# Nanobody variants against a ThuA-like domain-containing protein

Target, a ThuA-like domain-containing protein: MKRILQLFTFLAVGSLSLFAEDKQKPIKALLITGGCCHNYVFQSQALIAGVAKHAKVDWKIVNEGGRSTKAMIPLYKNPDWAKGYDVVVHNECFANTDNKAYVQSITKVHKAGVPAVVIHCAMHTYRAAKFDDWRDFLGVTSKRHDHKANYPVKQLVKHPILKGMPKDWKTPKDELYIVEKQLPSVTALATSKSERDGKEHTVIWTHQYGKARVFGTTYGHSDETFKDPVFLNYVARGLLWAAGRLDEK

Starting nanobody (both chains numbered sequentially): EVQLVESGGGVVQPGRSLRLSCAASGFTFKKYAMHWVRQAPGKGLEWIGNIWSNGGTDYNPSLKSLVTISRDDSTNTLYLQMNSLRAEDTAIYYCARALGGYGPFISRDDEDLSWGKGTLVTVSS

All structures and binding outcomes here were predicted from modelled complexes, and none was measured.

## Variant 1: G101Q+Y102D

Two neighbors in the binder's CDR3 were changed. In the starting design, which served as the parent, G101 made a backbone-to-backbone hydrogen bond with target H145, and Y102 lay against target K143 and R144.

The calculation strongly disfavored the pair, and the parent was kept. The variant had no reliable binding pose. A side chain at 101 may have disturbed the backbone pairing, or aspartate may have been a poor substitute for the aromatic ring.

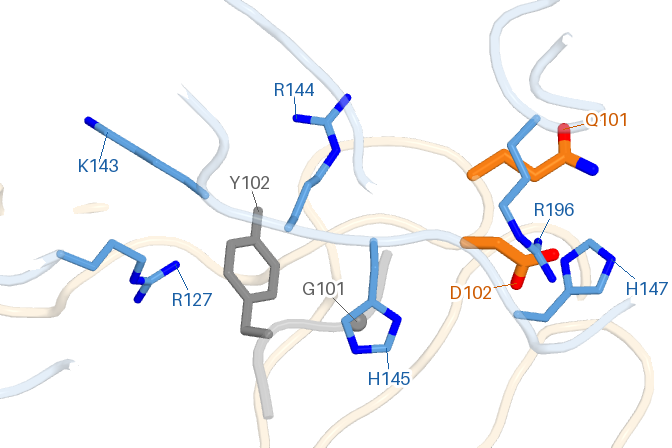
G101Q+Y102D laid onto the parent's pose near target K143, R144 and H145, with old side chains gray, new ones orange and target residues blue. These views use one predicted model apiece and draw its polar contacts as dashes; the text follows the consensus of the predictions, so the two can differ.

## Variant 2: D58H+G101L

In CDR2, histidine replaced D58, the salt-bridge partner of target K148. Leucine replaced G101 beside target H145.

The predicted effect was strongly negative, and neither change was kept. The model could not place the binder with confidence. Histidine, being mostly neutral, probably lost the attraction to the lysine, while leucine may have crowded a spot where the two backbones came close.

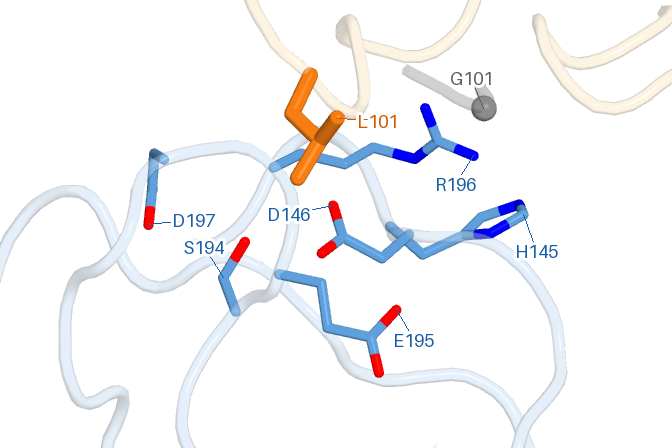
G101L superimposed on the parent's pose, near target H145, D146 and R196.

## Variant 3: S53D+G101H

Binder S53, in CDR2, only grazed target R196. It became aspartate, while G101, hydrogen-bonded to target H145, became histidine.

This combination was predicted to be highly deleterious and was dropped. No dependable pose showed whether the new acid could reach target R196. Glutamine, leucine and histidine at 101 had all accompanied large losses despite their different chemistry, which suggested a need for glycine's small size or flexibility, although each came with a second change.

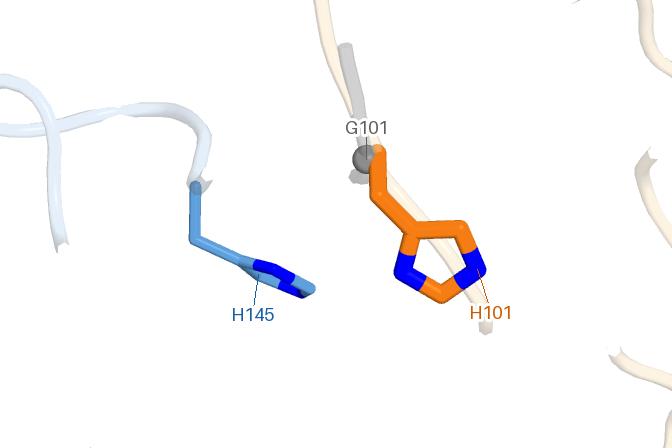
G101H beside target H145.

## Variant 4: W52S+S53P

The large ring of binder W52 rested on target H145, D146, H147 and R196. It was reduced to serine, and S53, at the edge of target R196, became proline.

The modelled interaction got much weaker, so the parent stayed. The binder's position was left uncertain. Serine could hardly cover the same surface as tryptophan, and proline may also have distorted CDR2.

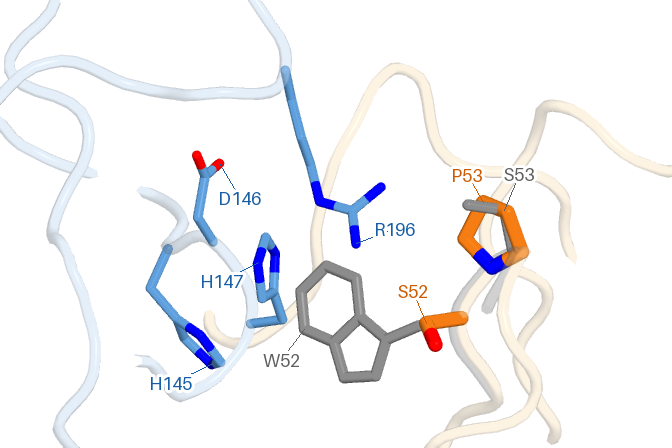
W52S+S53P laid onto the parent's pose, with target H145, D146, H147 and R196.

## Variant 5: F105E

Binder F105, in CDR3, sat among target C93, A95, C121, H124 and R127, with a backbone hydrogen bond to R127. It alone was changed, to glutamate.

The change was expected to hurt badly and was discarded. No trustworthy complex emerged. The likely cause was the loss of aromatic packing, together with the cost of stripping water from a carboxylate in a partly nonpolar pocket, even with an arginine nearby.

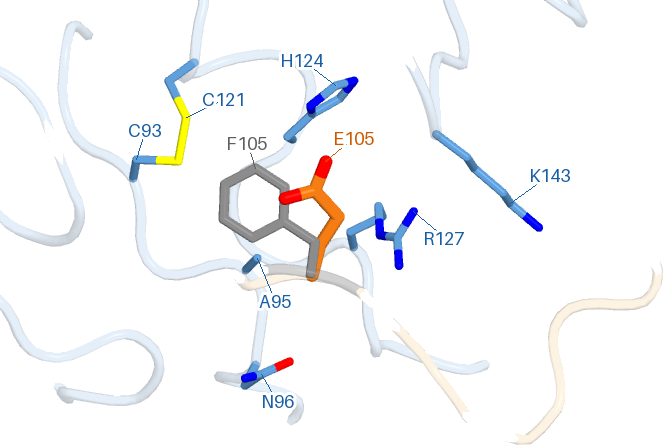
F105E overlaid on the parent's pose among target C93, A95, C121, H124 and R127.

## Variant 6: Y102P+F105W

Proline replaced binder Y102, which leaned on target K143 and R144. Tryptophan replaced F105 in the pocket around target C93 and H124.

The pair was heavily disfavored by the calculation and was not carried forward. Without a reliable pose, the cause remained open. Proline removed the aromatic ring and restricted the backbone, while tryptophan may have fitted the pocket less well than phenylalanine.

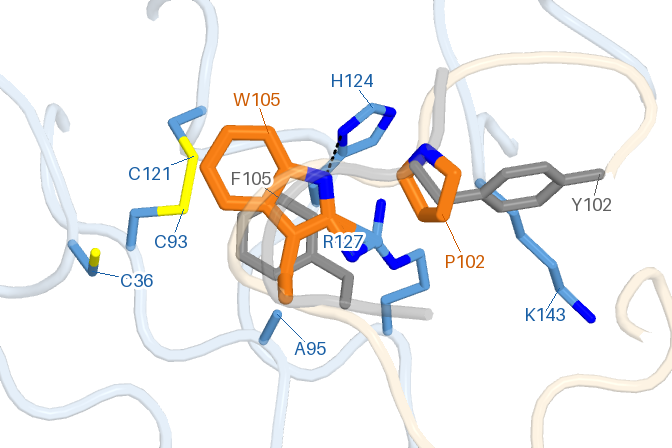
Y102P+F105W with target C93, A95, H124, R127 and K143.

## Variant 7: F29I+G100T

Binder F29, in CDR1, had no persistent contact with the target and became isoleucine. G100, in CDR3, brushed target R144 and H145 and became threonine.

The predicted effect was positive, and this variant became the parent. T100 packed against target R144 and R196. Elsewhere, binder W52 lost its packing with target R196, as did binder L99 with target R144. Threonine plausibly filled space between the arginines that glycine had left empty, though an indirect contribution from F29I could not be excluded.

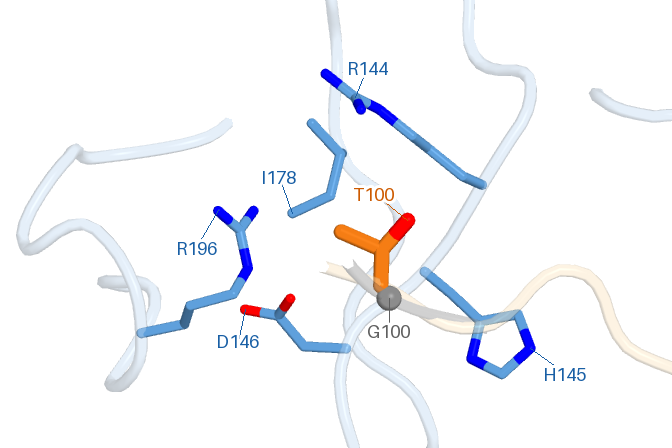
G100T with target R144, H145, D146, I178 and R196.

## Variant 8: L99Q

In the new parent, binder L99 made only glancing contact with target R196. It was changed to glutamine.

The modelled interaction weakened sharply, and leucine was retained. The variant could not be positioned reliably, and so light a contact did not explain so large a loss. Leucine may have supported the shape of CDR3 in a way that a neutral polar side chain could not.

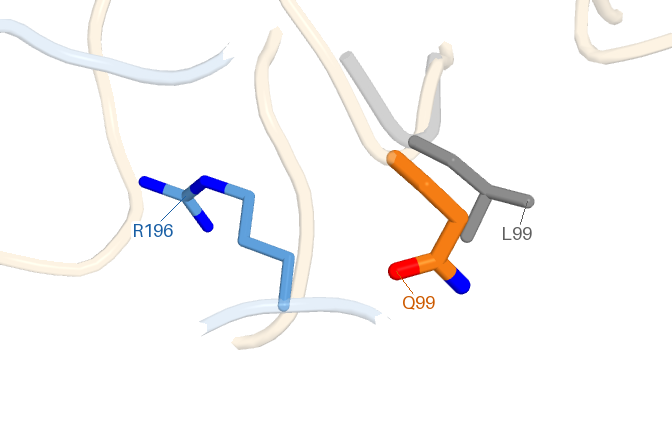
L99Q near target R196.

## Variant 9: Y102W+P104L

Binder Y102 lay along target R144, and binder P104 against target C36. Both were enlarged, to tryptophan and leucine respectively.

Together they were predicted to be very deleterious, and the parent stood. The calculation gave no convincing pose. Removing proline may have loosened the turn leading into binder F105, or either larger side chain may have been hard to accommodate.

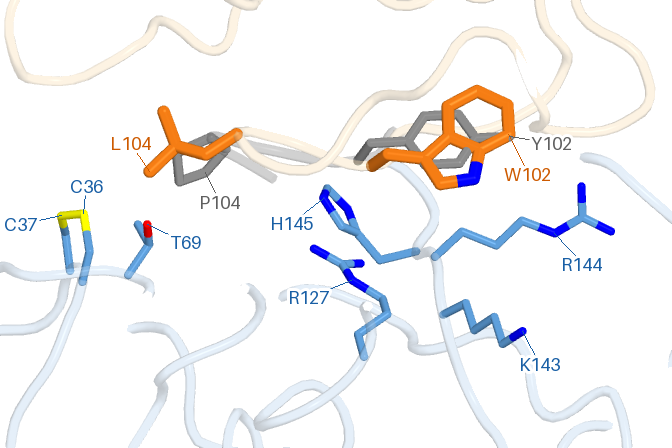
Y102W+P104L with target C36, C37, T69, K143 and R144.

## Variant 10: Y102D+G103S

Aspartate replaced binder Y102 against target R144, and serine replaced G103, which lightly touched target H145.

The calculation disfavored this variant by a wide margin, and it was set aside. Its binding geometry was unresolved. An acid next to an arginine might have seemed attractive, but the tyrosine probably offered a flat packing surface that aspartate lacked. Serine may also have restricted a bend that glycine allowed.

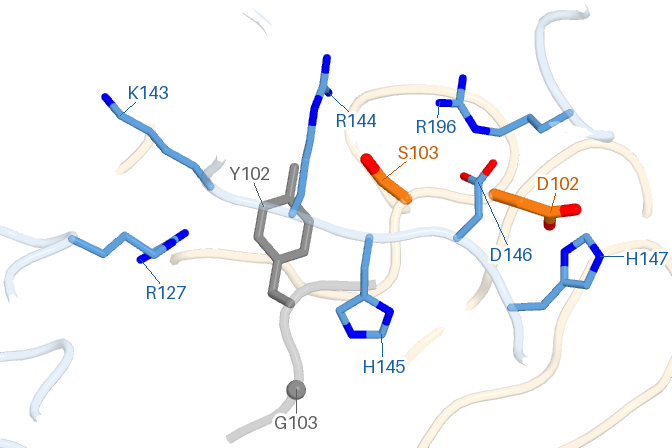
Y102D+G103S placed on the parent's pose, near target K143, R144 and H145.

## Variant 11: T100G+F105W

Binder T100, which contacted target R144 and R196, was returned to glycine. F105 became tryptophan; in this parent it was surrounded by target C36, T69, C93, A95, C121 and H124, with its backbone bond to R127.

These changes were expected to hurt greatly, and neither was adopted. No pose was secure enough to interpret. The reversion presumably gave up the threonine's packing, so the loss could not be assigned to tryptophan alone.

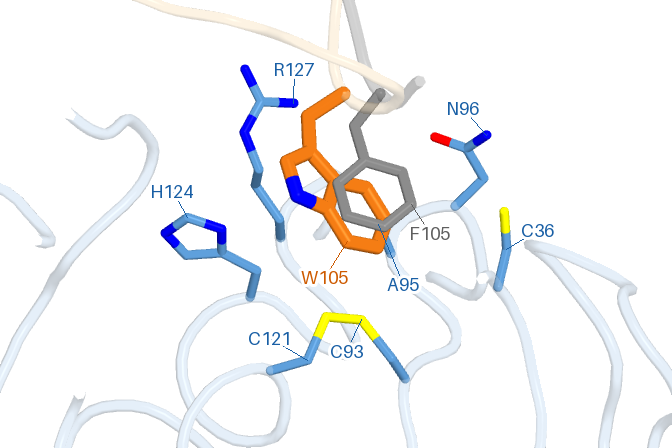
F105W laid onto the parent's pose among target C36, C93, A95, C121, H124 and R127.

## Variant 12: G56S+L99E

Binder G56, in CDR2, had no lasting target contact and became serine. L99, just within reach of target R196, became glutamate.

The calculation favored the pair, and both changes entered the parent. E99 formed a salt bridge with target R196, while S56 still made no steady contact. Given how poorly the similarly shaped glutamine had fared, the charge probably made it worthwhile to give up leucine. The share due to G56S was not tested separately.

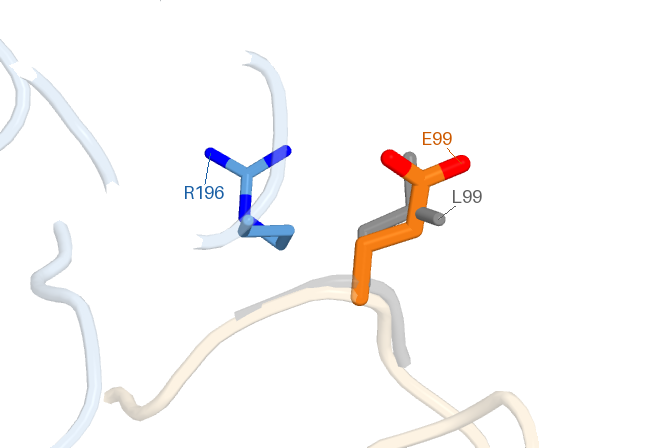
L99E beside target R196.

## Variant 13: L113I

Binder L113, near the end of CDR3, did not consistently touch the target. It was exchanged for its isomer, isoleucine.

The modelled interaction got stronger, making this variant the parent. I113 also stayed off the interface, but binder T100 gained a hydrogen bond to target R144. The effect was probably indirect, with branching closer to the backbone adjusting how the loop sat.

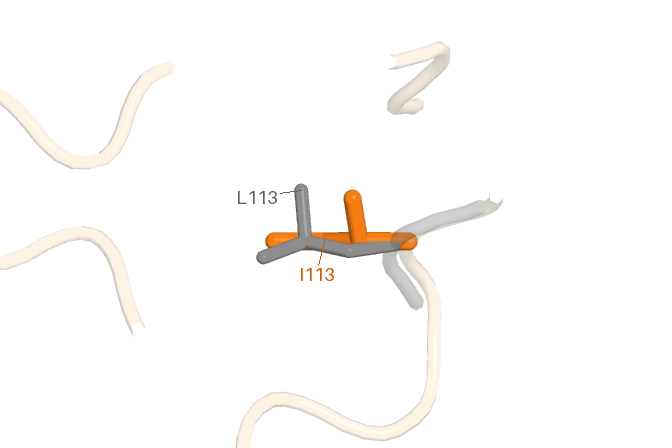
L113I, with no target residue close enough to be drawn.

## Variant 14: W52H+D109S

Histidine replaced binder W52, which covered target H145, D146 and H147. In CDR3, serine replaced D109, which formed a salt bridge with target K130.

A large negative effect was predicted, and the parent was unchanged. H52 packed only against target H147, S109 had no steady partner, and binder T100 lost its hydrogen bond to target R144. Both the smaller ring and the missing charge were plausible causes.

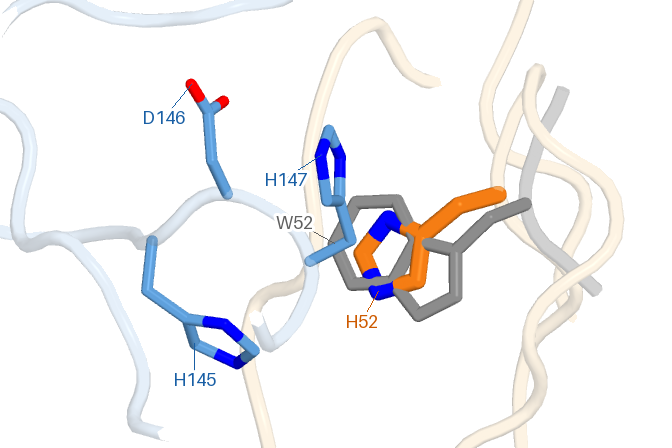
W52H with target H145, D146 and H147.

## Variant 15: D112S

Binder D112 had formed a salt bridge with target R144 in the starting design but only skimmed it in this parent. It became serine.

This single change was predicted to be strongly deleterious and was not kept. S112 had no stable target contact, and the losses spread along CDR3: the T100 hydrogen bond to target R144, the F105 packing against target H124 and the D110 salt bridge with target R127 all disappeared. The aspartate may have helped align the loop against this basic surface.

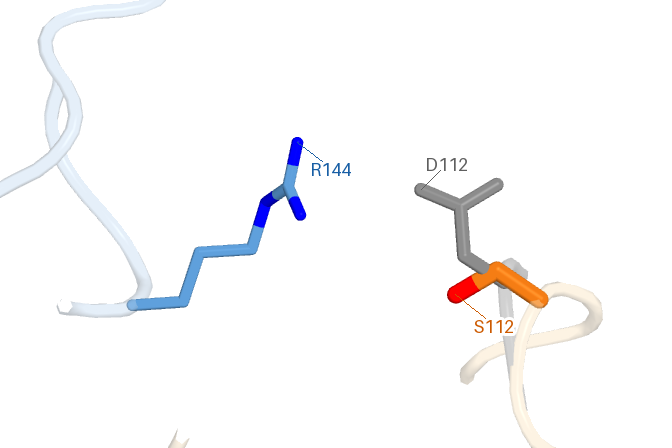
D112S near target R144.

## Variant 16: T100G+F105W

The changes of variant 11 were applied to the current parent. Here binder T100 both packed against and hydrogen-bonded to target R144, while F105 occupied its pocket, touching target C36 and T69 as well.

Again the modelled interaction got far weaker, and the parent was retained. This time the contacts could be read. G100 only brushed the target, and W105 kept most pocket contacts but lost target C36 and T69. Target R196 gained packing from binder W52 and a backbone hydrogen bond with binder E99, which evidently did not compensate. Either change could have caused the loss.

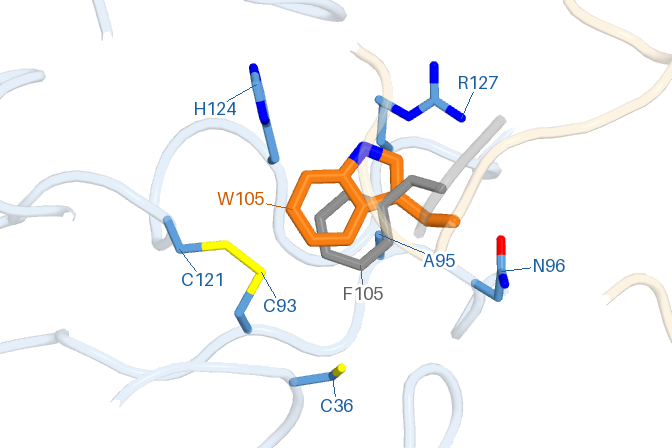
F105W among target C36, C93, A95, C121, H124 and R127.

## Variant 17: D110A

Binder D110, in CDR3, formed a salt bridge with target R127. It was trimmed to alanine.

The change was expected to hurt severely, so aspartate stayed. A110 made no steady contact, binder T100 lost its hydrogen bond to target R144, and binder F105 lost target C36. Binder P61 regained packing with target C37, and binder D112 its salt bridge with target R144, without offsetting this. Because target R127 also contacted F105, the D110 bridge may have helped to organize the pocket.

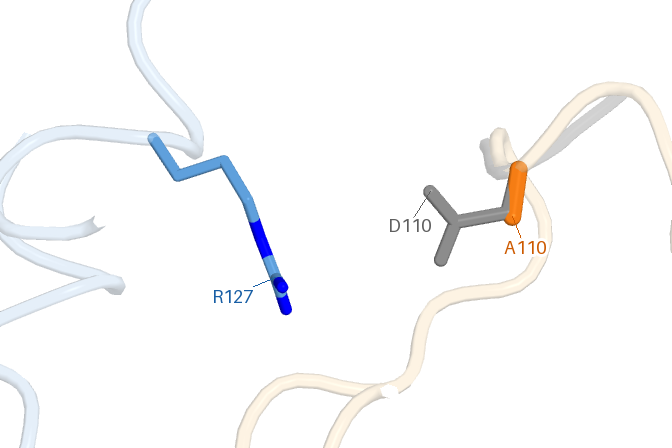
D110A beside target R127.

## The resulting design

The best design overall was variant 13, carrying F29I+G56S+L99E+G100T+L113I. The calculation favored it strongly over the start, and its interface was predicted with confidence.

Final sequence: EVQLVESGGGVVQPGRSLRLSCAASGFTIKKYAMHWVRQAPGKGLEWIGNIWSNGSTDYNPSLKSLVTISRDDSTNTLYLQMNSLRAEDTAIYYCARAETGYGPFISRDDEDISWGKGTLVTVSS

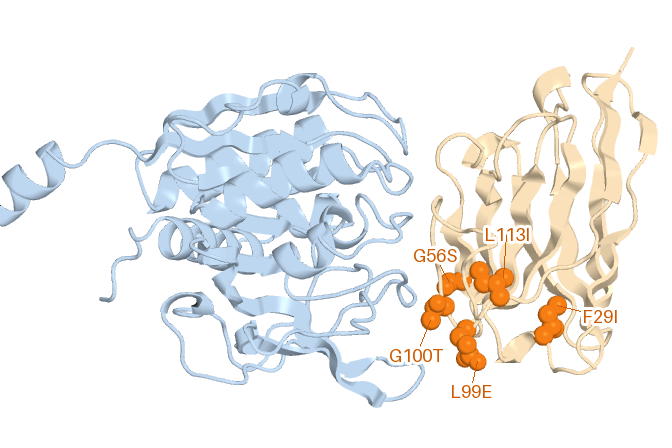
The whole final complex, with the target pale blue, the binder pale orange and side chains that differ from the start as orange spheres.

## What the predictions favored

The predictions favored aromatic packing supported by acidic side chains. On the binder, phenylalanine at 105 suited the pocket around target C93, A95, C121 and H124, and tryptophan at 52 covered target H145 to H147. Glycine at 101 paired with the backbone of target H145, threonine at 100 and tyrosine at 102 lay against target R144, and proline at 104 met target C36.

The target's basic residues called for acids: binder D58 for target K148, binder D109 for target K130, and binder D110 for target R127. Binder D112 was favored near target R144 despite little direct contact. Binder E99 bridged to target R196 when introduced, although that bridge was not among the main contacts of the final model. Away from the interface, isoleucine was preferred to leucine at binder position 113.

The clearest changes to avoid, each disfavored alone, were F105E, L99Q, D110A and D112S. Replacing binder G101, Y102 or P104, shrinking W52, enlarging F105, or removing the acid at 58 or 109 also accompanied large predicted losses, but only in paired changes. Overall, the calculation favored acids that could reach a lysine or arginine while leaving the aromatic contacts and the backbone pairing intact.